# Side-chain swaps in a minibinder against a Bacillota ribosome-associated protein

The target, a ribosome-associated protein from Bacillota or possibly one domain of it: MEIKINTEFITLAQMLKMADIVQSGGEAKYAVKELDIKVNDELENRRGRKLYPGDRVIVNGEHYTIV

The starting minibinder, 94 residues long: QTAEEAVEAVLDVADEKGSPYIVADVNANGEVEFDINYVNFPNPSPAERRFHRALIRAMRRAAERFLRGEIRSEAELRRELRRLYRRLRRRYLQ

This is the structural model for those sequences.
């Protein structure tokens, strides 16, 4: 699944909102601790992690690519 | 008192105050970095841009004080951040 961005980057929290996995940054705070989220094949638990075009994110087995 | 705690306080207050455009994280050197991004082309007004820039500068200063121990707890940092938000919003967005 492709996440198209119109900025230089988005954060992991913003990506989770765009994908409808969470509804707010507050939900993202807990989601990054409870879900096994990988960015470029490494576990990530920082909701403020910057994601650039080309980065790959896996959430609940679903694959996302930032474009 | 850590950079991660400062980042979490900033992000919590920003979300609470409806400003999801404030970005904070801890870089590879262990330092707090701040930025602004306006996802989905919200097209902020000039006043909103000035507000967010002023807010970032003030939040950076508060985070630095927290890391130096001048702000002595996460709770105190969060109270300071909320005060900064209210003051700057009033100044720039009236």
């Amino acid at each position: 699944m492709e996440i198209k961005i119109n900025t230089e980057f988005i954060t992991l929290a913003q990506m989770l909102k765009m994908a409808d996995i969470v509804q707010s940054g507050g939900e993202a705070k807990y989601a990054v601790k409870e879900l096994d989220i990988k960015v470029n094949d490494e576990l990530e638990n920082r909701r403020g992690r910057k994601l650039y075009p080309g980065d790959r994110v896996i959430v609940n087995g679903e694959h996302y690519t930032i474009v | 008192q850590t950079a991660e705690e400062a980042v979490e306080a900033v992000l919590d207050v920003a979300d609470e105050k409806g400003s999801p455009y404030i970005v904070a994280d801890v870089n590879a050197n262990g330092e707090v970095e701040f930025d602004i991004n306006y996802v989905n082309f919200p097209n902020p007004s000039p006043a909103e841009r000035r507000f967010h820039r002023a807010l970032i500068r003030a939040m950076r200063r508060a985070a630095e004080r927290f890391l130096r121990g001048e702000i002595r707890s996460e709770a105190e940092l969060r109270r300071e951040l909320r005060r900064l938000y209210r003051r700057l919003r009033r100044r720039y967005l009236q």

The site is rich in basic residues. The binder's first helix lies against the target's G25, G26, K29 and R47. Its strands cover target loops bearing F9, T11, R46, G48 and K50, and a binder loop reaches the target's T7, F9, I10 and Q14. All structures and effects on binding here are computed, so they are plausible guesses rather than measurements.

## N37S

The binder's loop residue N37 rests against target T7 and F9 and hydrogen-bonds to the F9 backbone and to Q14. Swapping it for serine brings a loss of predicted affinity.

Serine keeps only the backbone bond. Elsewhere, binder V39 picks up target M18, and binder D25 stops packing against target R46. Serine is probably too short to span F9 and Q14.

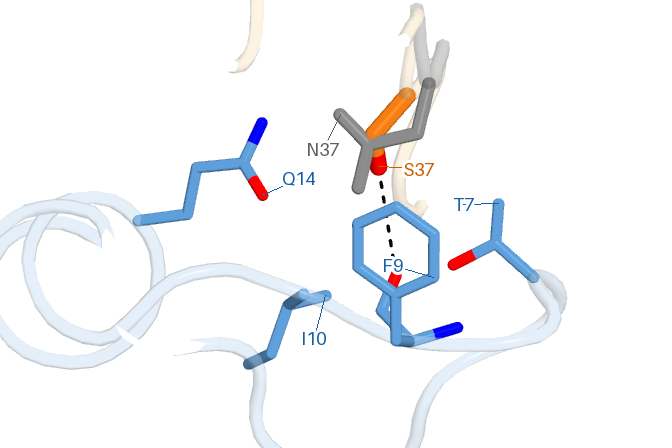
N37S beside target T7, F9, I10 and Q14, with the old side chain gray, the new one orange and target residues blue. Throughout, dashed lines are the polar contacts of just the one model drawn; a bond that most other predictions lack is treated as absent in the text.

## A24H

A24, on the binder's first strand, only grazes target G48. Histidine here is a probable impairment, and a large one.

The variant cannot be placed reliably on the target. I suspect the ring needs more room than this position offers.

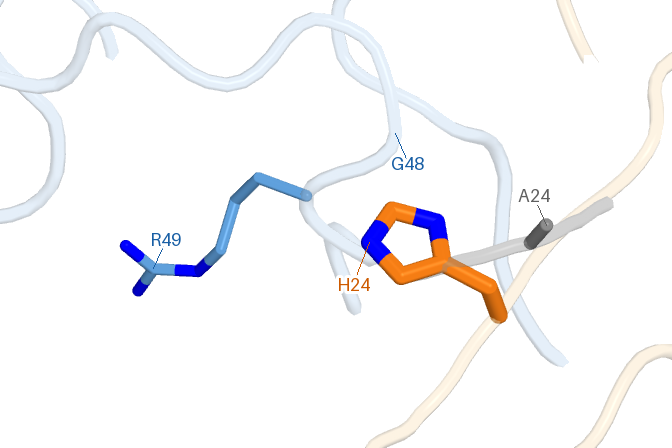
A24H with target G48 and R49.

## L11D

In the binder's first helix, L11 leans on target R47. L11D yields a binder predicted to grip far less firmly than the parent sequence.

No convincing complex emerges. An acid near arginine sounds attractive, but leucine likely supplies a nonpolar surface for the arginine to lie on, which aspartate cannot.

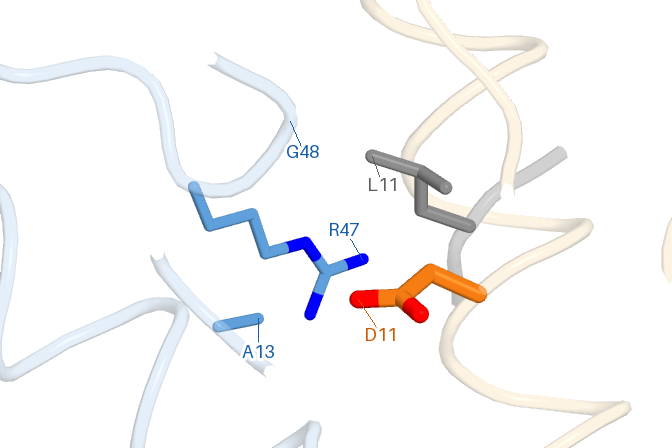
L11D with target A13, R47 and G48.

## E8F

One turn earlier, binder E8 holds target R47 through a salt bridge and a backbone hydrogen bond. In the prediction, E8F performs far worse than the parent sequence.

Its position on the target is uncertain. Phenylalanine can stack on arginine, but here that apparently cannot replace the charge pair.

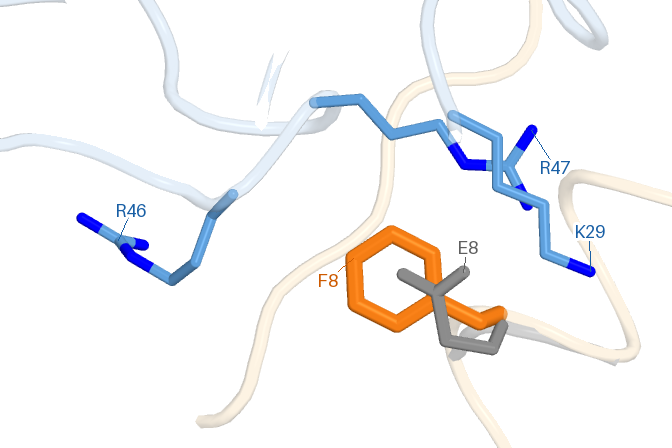
E8F with target K29, R46 and R47.

## D15E

Further along that helix, binder D15 sits against target G25 and hydrogen-bonds to the backbone of G25 and G26. With D15E applied, predicted binding persists about unchanged, and the parent sequence stays.

Glutamate keeps the packing and the bond at G25 but lets go of G26, while binder N37 loses its bond to target Q14. Either acid seems able to serve this exposed backbone.

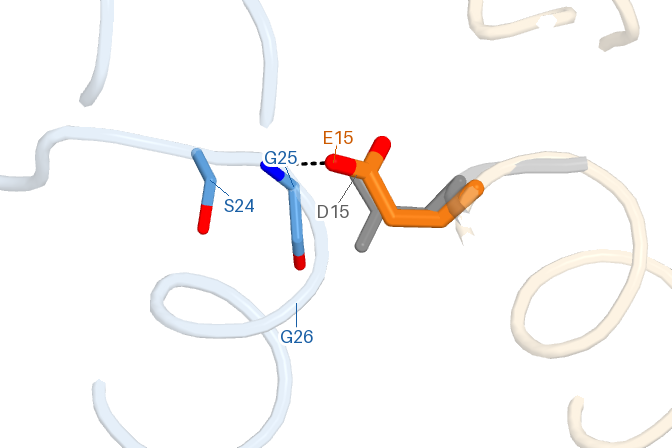
D15E with target S24, G25 and G26.

## V23Y

V23, on the binder's first strand, nestles against target F9 and T11. The V23Y variant shows a large loss of predicted affinity.

There is no dependable bound structure to inspect. Most likely tyrosine overfills a space that suits a compact, branched side chain.

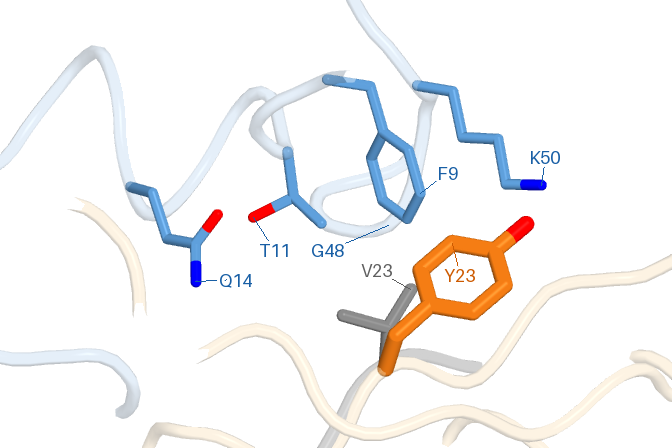
V23Y with target F9, T11, Q14, G48 and K50.

## N40S

The binder's loop residue N40 lies at the rim of the interface, just brushing target M18. N40S is a probable improvement, and it joins the parent sequence.

Serine makes an equally faint contact, now with target K17, so the contacts do not explain the gain.

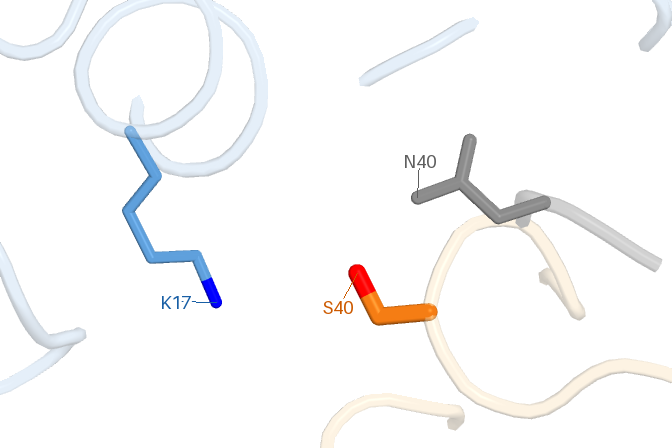
N40S with target K17.

## E8R

This swap reverses the charge of binder E8, the helix residue salt-bridged to target R47. The resulting binder is expected to hold far less firmly than the parent sequence, which now carries S40.

It finds no trustworthy placement. Repulsion from R47 is plausible, though E8F suggests that losing the acid may be damaging enough.

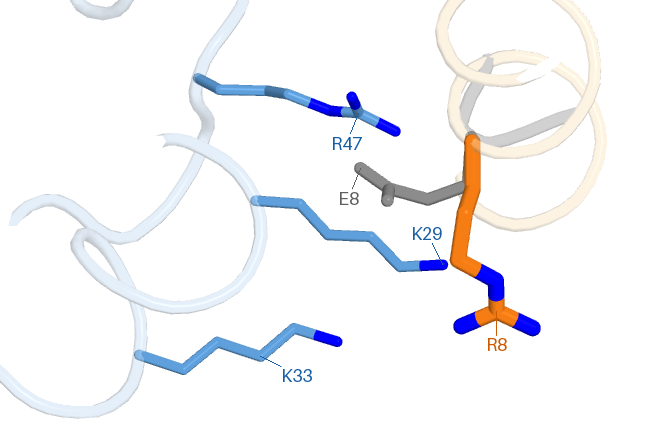
E8R with target K29, K33 and R47.

## V26Y

V26, on the binder's first strand, makes a backbone hydrogen bond with target R46. The V26Y variant is predicted to perform better than the parent sequence and is carried forward.

Tyrosine keeps that bond and also packs against R46, while binder V39 slips off target Q14. The added packing probably explains the gain, since aromatic rings pair well with arginine's flat, charged end.

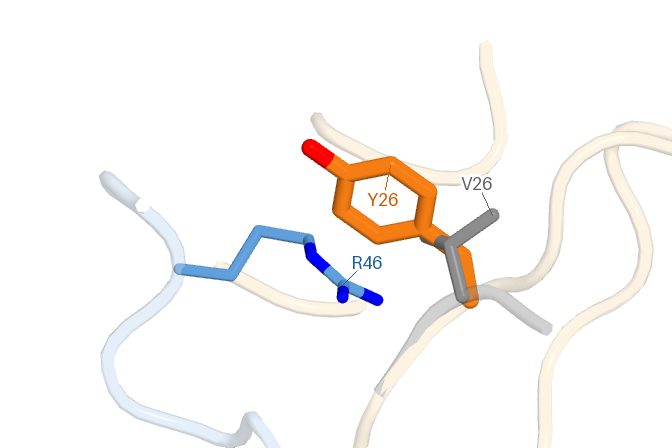
V26Y with target R46.

## V23W

With S40 and Y26 in place, binder V23 still sits against target F9 and T11. When it becomes tryptophan, modelled binding weakens sharply.

As with tyrosine, no clear docking arrangement appears. Both results point to a space too tight for a large ring.

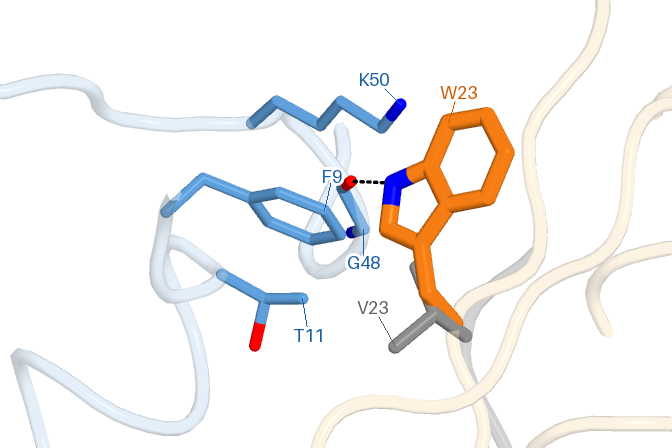
V23W with target F9, T11, G48 and K50.

## D35N

On the binder's second strand, D35 touches target F9 and forms a salt bridge with target K50. D35N gives a large drop in predicted affinity.

Asparagine retains the F9 contact and hydrogen-bonds to K50, which now forms a salt bridge with binder E33. Because the shape hardly changes, I infer that the charge matters at this exact spot and that a neighboring acid cannot stand in.

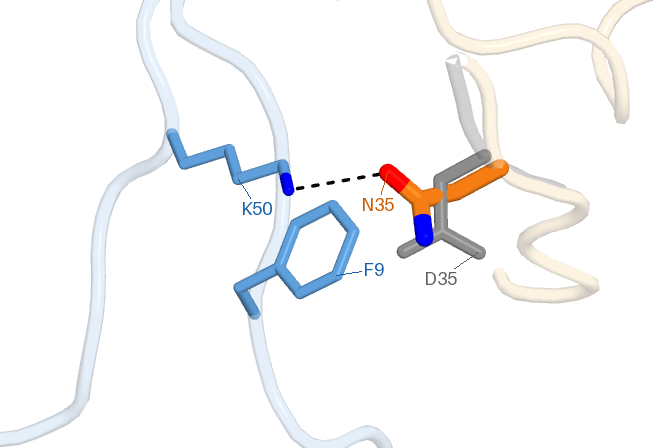
D35N with target F9 and K50.

## D12T

D12, in the binder's first helix, lies against target K29 and forms salt bridges with both K29 and R47. Threonine here probably impairs binding severely.

It scarcely reaches either partner. Binder D15 takes up a salt bridge to R47, but that apparently cannot replace an acid set between the two bases.

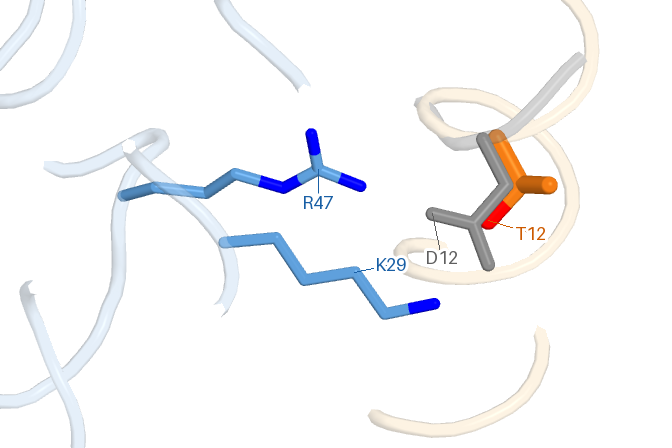
D12T with target K29 and R47.

## N37Q

Binder N37 contacts target F9 and hydrogen-bonds to its backbone and to Q14. Lengthening it to glutamine yields a binder predicted to grip less firmly than the parent sequence.

Glutamine preserves all those interactions, but nearby binder V39 comes away from target T7 and I10. The extra methylene may nudge the loop outward, passing the cost to a neighbor.

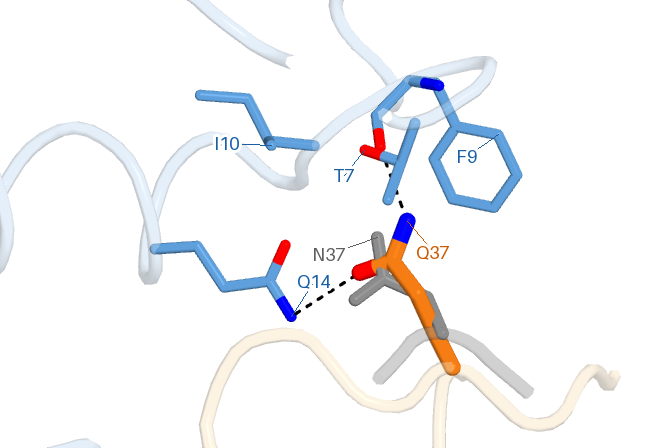
N37Q with target T7, F9, I10 and Q14.

## D25S

D25, on the binder's first strand, pairs its charge with target R46 and lies over G48. The D25S variant is computed to fare far worse than the parent sequence.

Serine loses the salt bridge and only skims G48. Binder E33 gains a bridge to target K50, and binder V39 leaves target T7. The missing partner for R46 is the likeliest cause.

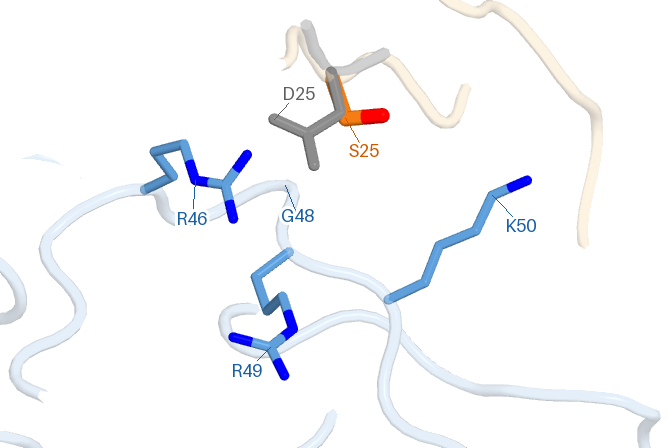
D25S with target R46, G48, R49 and K50.

## L11P

This trial puts proline at binder L11, the helix residue supporting target R47. With that swap, contact with the target is expected to weaken greatly.

The bound arrangement is unresolved. Proline removes much of the packing surface and, lacking a backbone NH, probably disturbs the helix too.

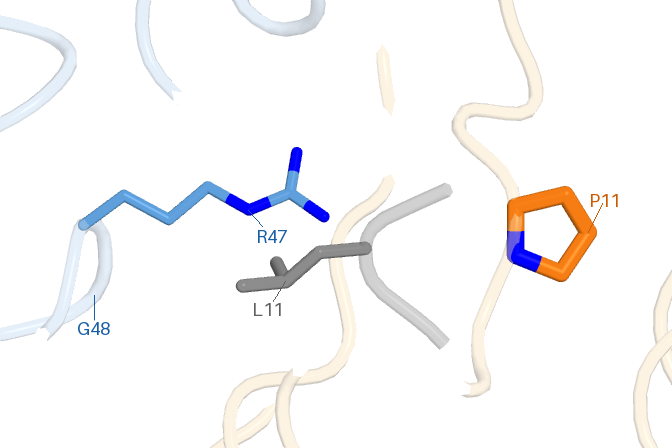
L11P with target R47 and G48.

## L11G

Glycine removes the side chain that binder L11 lays against target R47. The result is a steep loss of predicted affinity.

G11 hardly meets R47, binder D35 leaves target F9, and binder N37 loses its bond to target Q14. Glycine may loosen the helix, but the simplest explanation shared with aspartate and proline is the loss of leucine's nonpolar bulk.

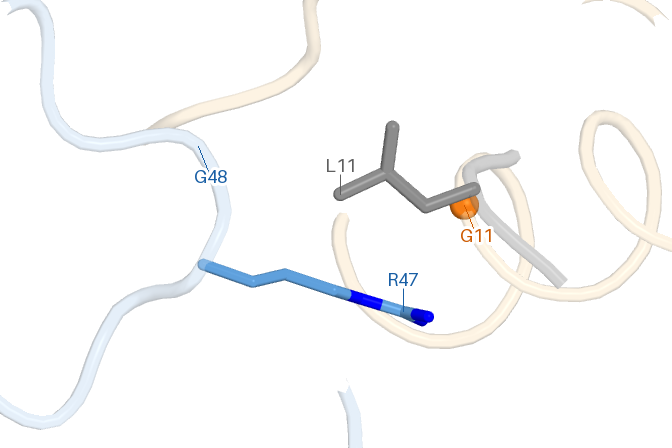
L11G with target R47 and G48.

## N37K

Here lysine replaces binder N37, whose amide links the target's F9 backbone and Q14. A major impairment is probable.

Lysine still touches F9 but makes neither hydrogen bond. Target K50 trades binder D35 for E33, and binder V39 shifts from target T7 to Q14. Taken with serine and glutamine, this suggests that the position needs both an amide and asparagine's length.

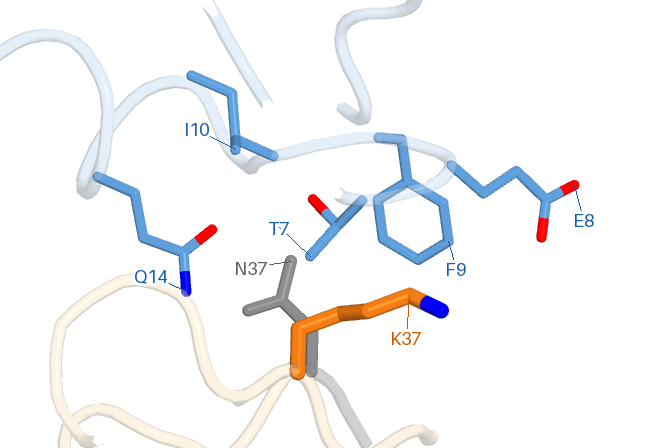
N37K with the target's T7, E8, F9, I10 and Q14.

## D12P

Binder D12 bridges target K29 and R47 from within the first helix. D12P yields a binder expected to hold on far more weakly than the parent sequence.

No reliable complex is predicted. Like threonine, proline removes the acid, and it may also kink the helix.

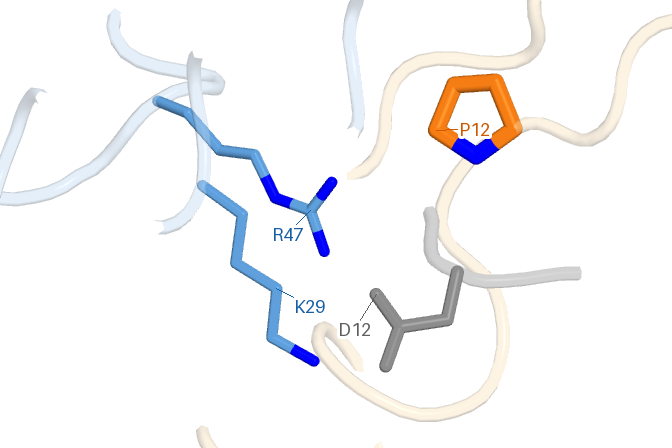
D12P with target K29 and R47.

## The final design and what the target wants

The best design carries N40S and V26Y and is predicted to bind far better than the start, with a confidently modelled interface.

Its sequence: QTAEEAVEAVLDVADEKGSPYIVADYNANGEVEFDINYVSFPNPSPAERRFHRALIRAMRRAAERFLRGEIRSEAELRRELRRLYRRLRRRYLQ

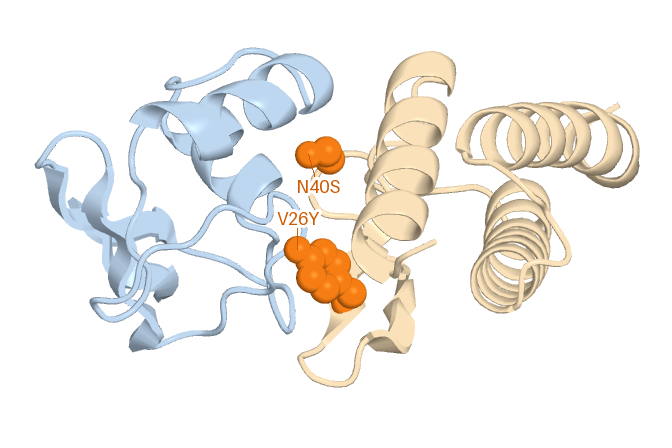
The final complex, with the target pale blue, the binder pale orange and the side chains from N40S and V26Y as orange spheres.

The predictions favor a binder that meets this basic surface with well-placed acids: E8 for target R47, D12 for target K29 and R47, D25 for target R46, and D35 for target K50. Every swap that removes one of these charges costs heavily, even the nearly same-shaped asparagine at 35. Binder position 15, facing the target backbone at G25, accepts either aspartate or glutamate.

Among the charges, the predictions favor nonpolar side chains sized to their spaces: leucine at binder position 11 against target R47, compact valine at 23 against target F9 and T11, and tyrosine at 26 against target R46. In the binder's loop, they prefer asparagine at 37, which bonds to the target's F9 backbone and Q14 while leaving binder V39 against target T7 and I10. Serine is preferred to asparagine at 40, for no evident reason.

They argue against large rings at binder positions 23 and 24, proline or glycine on the contact face of the first helix, and trading L11 for an acid merely because an arginine is nearby.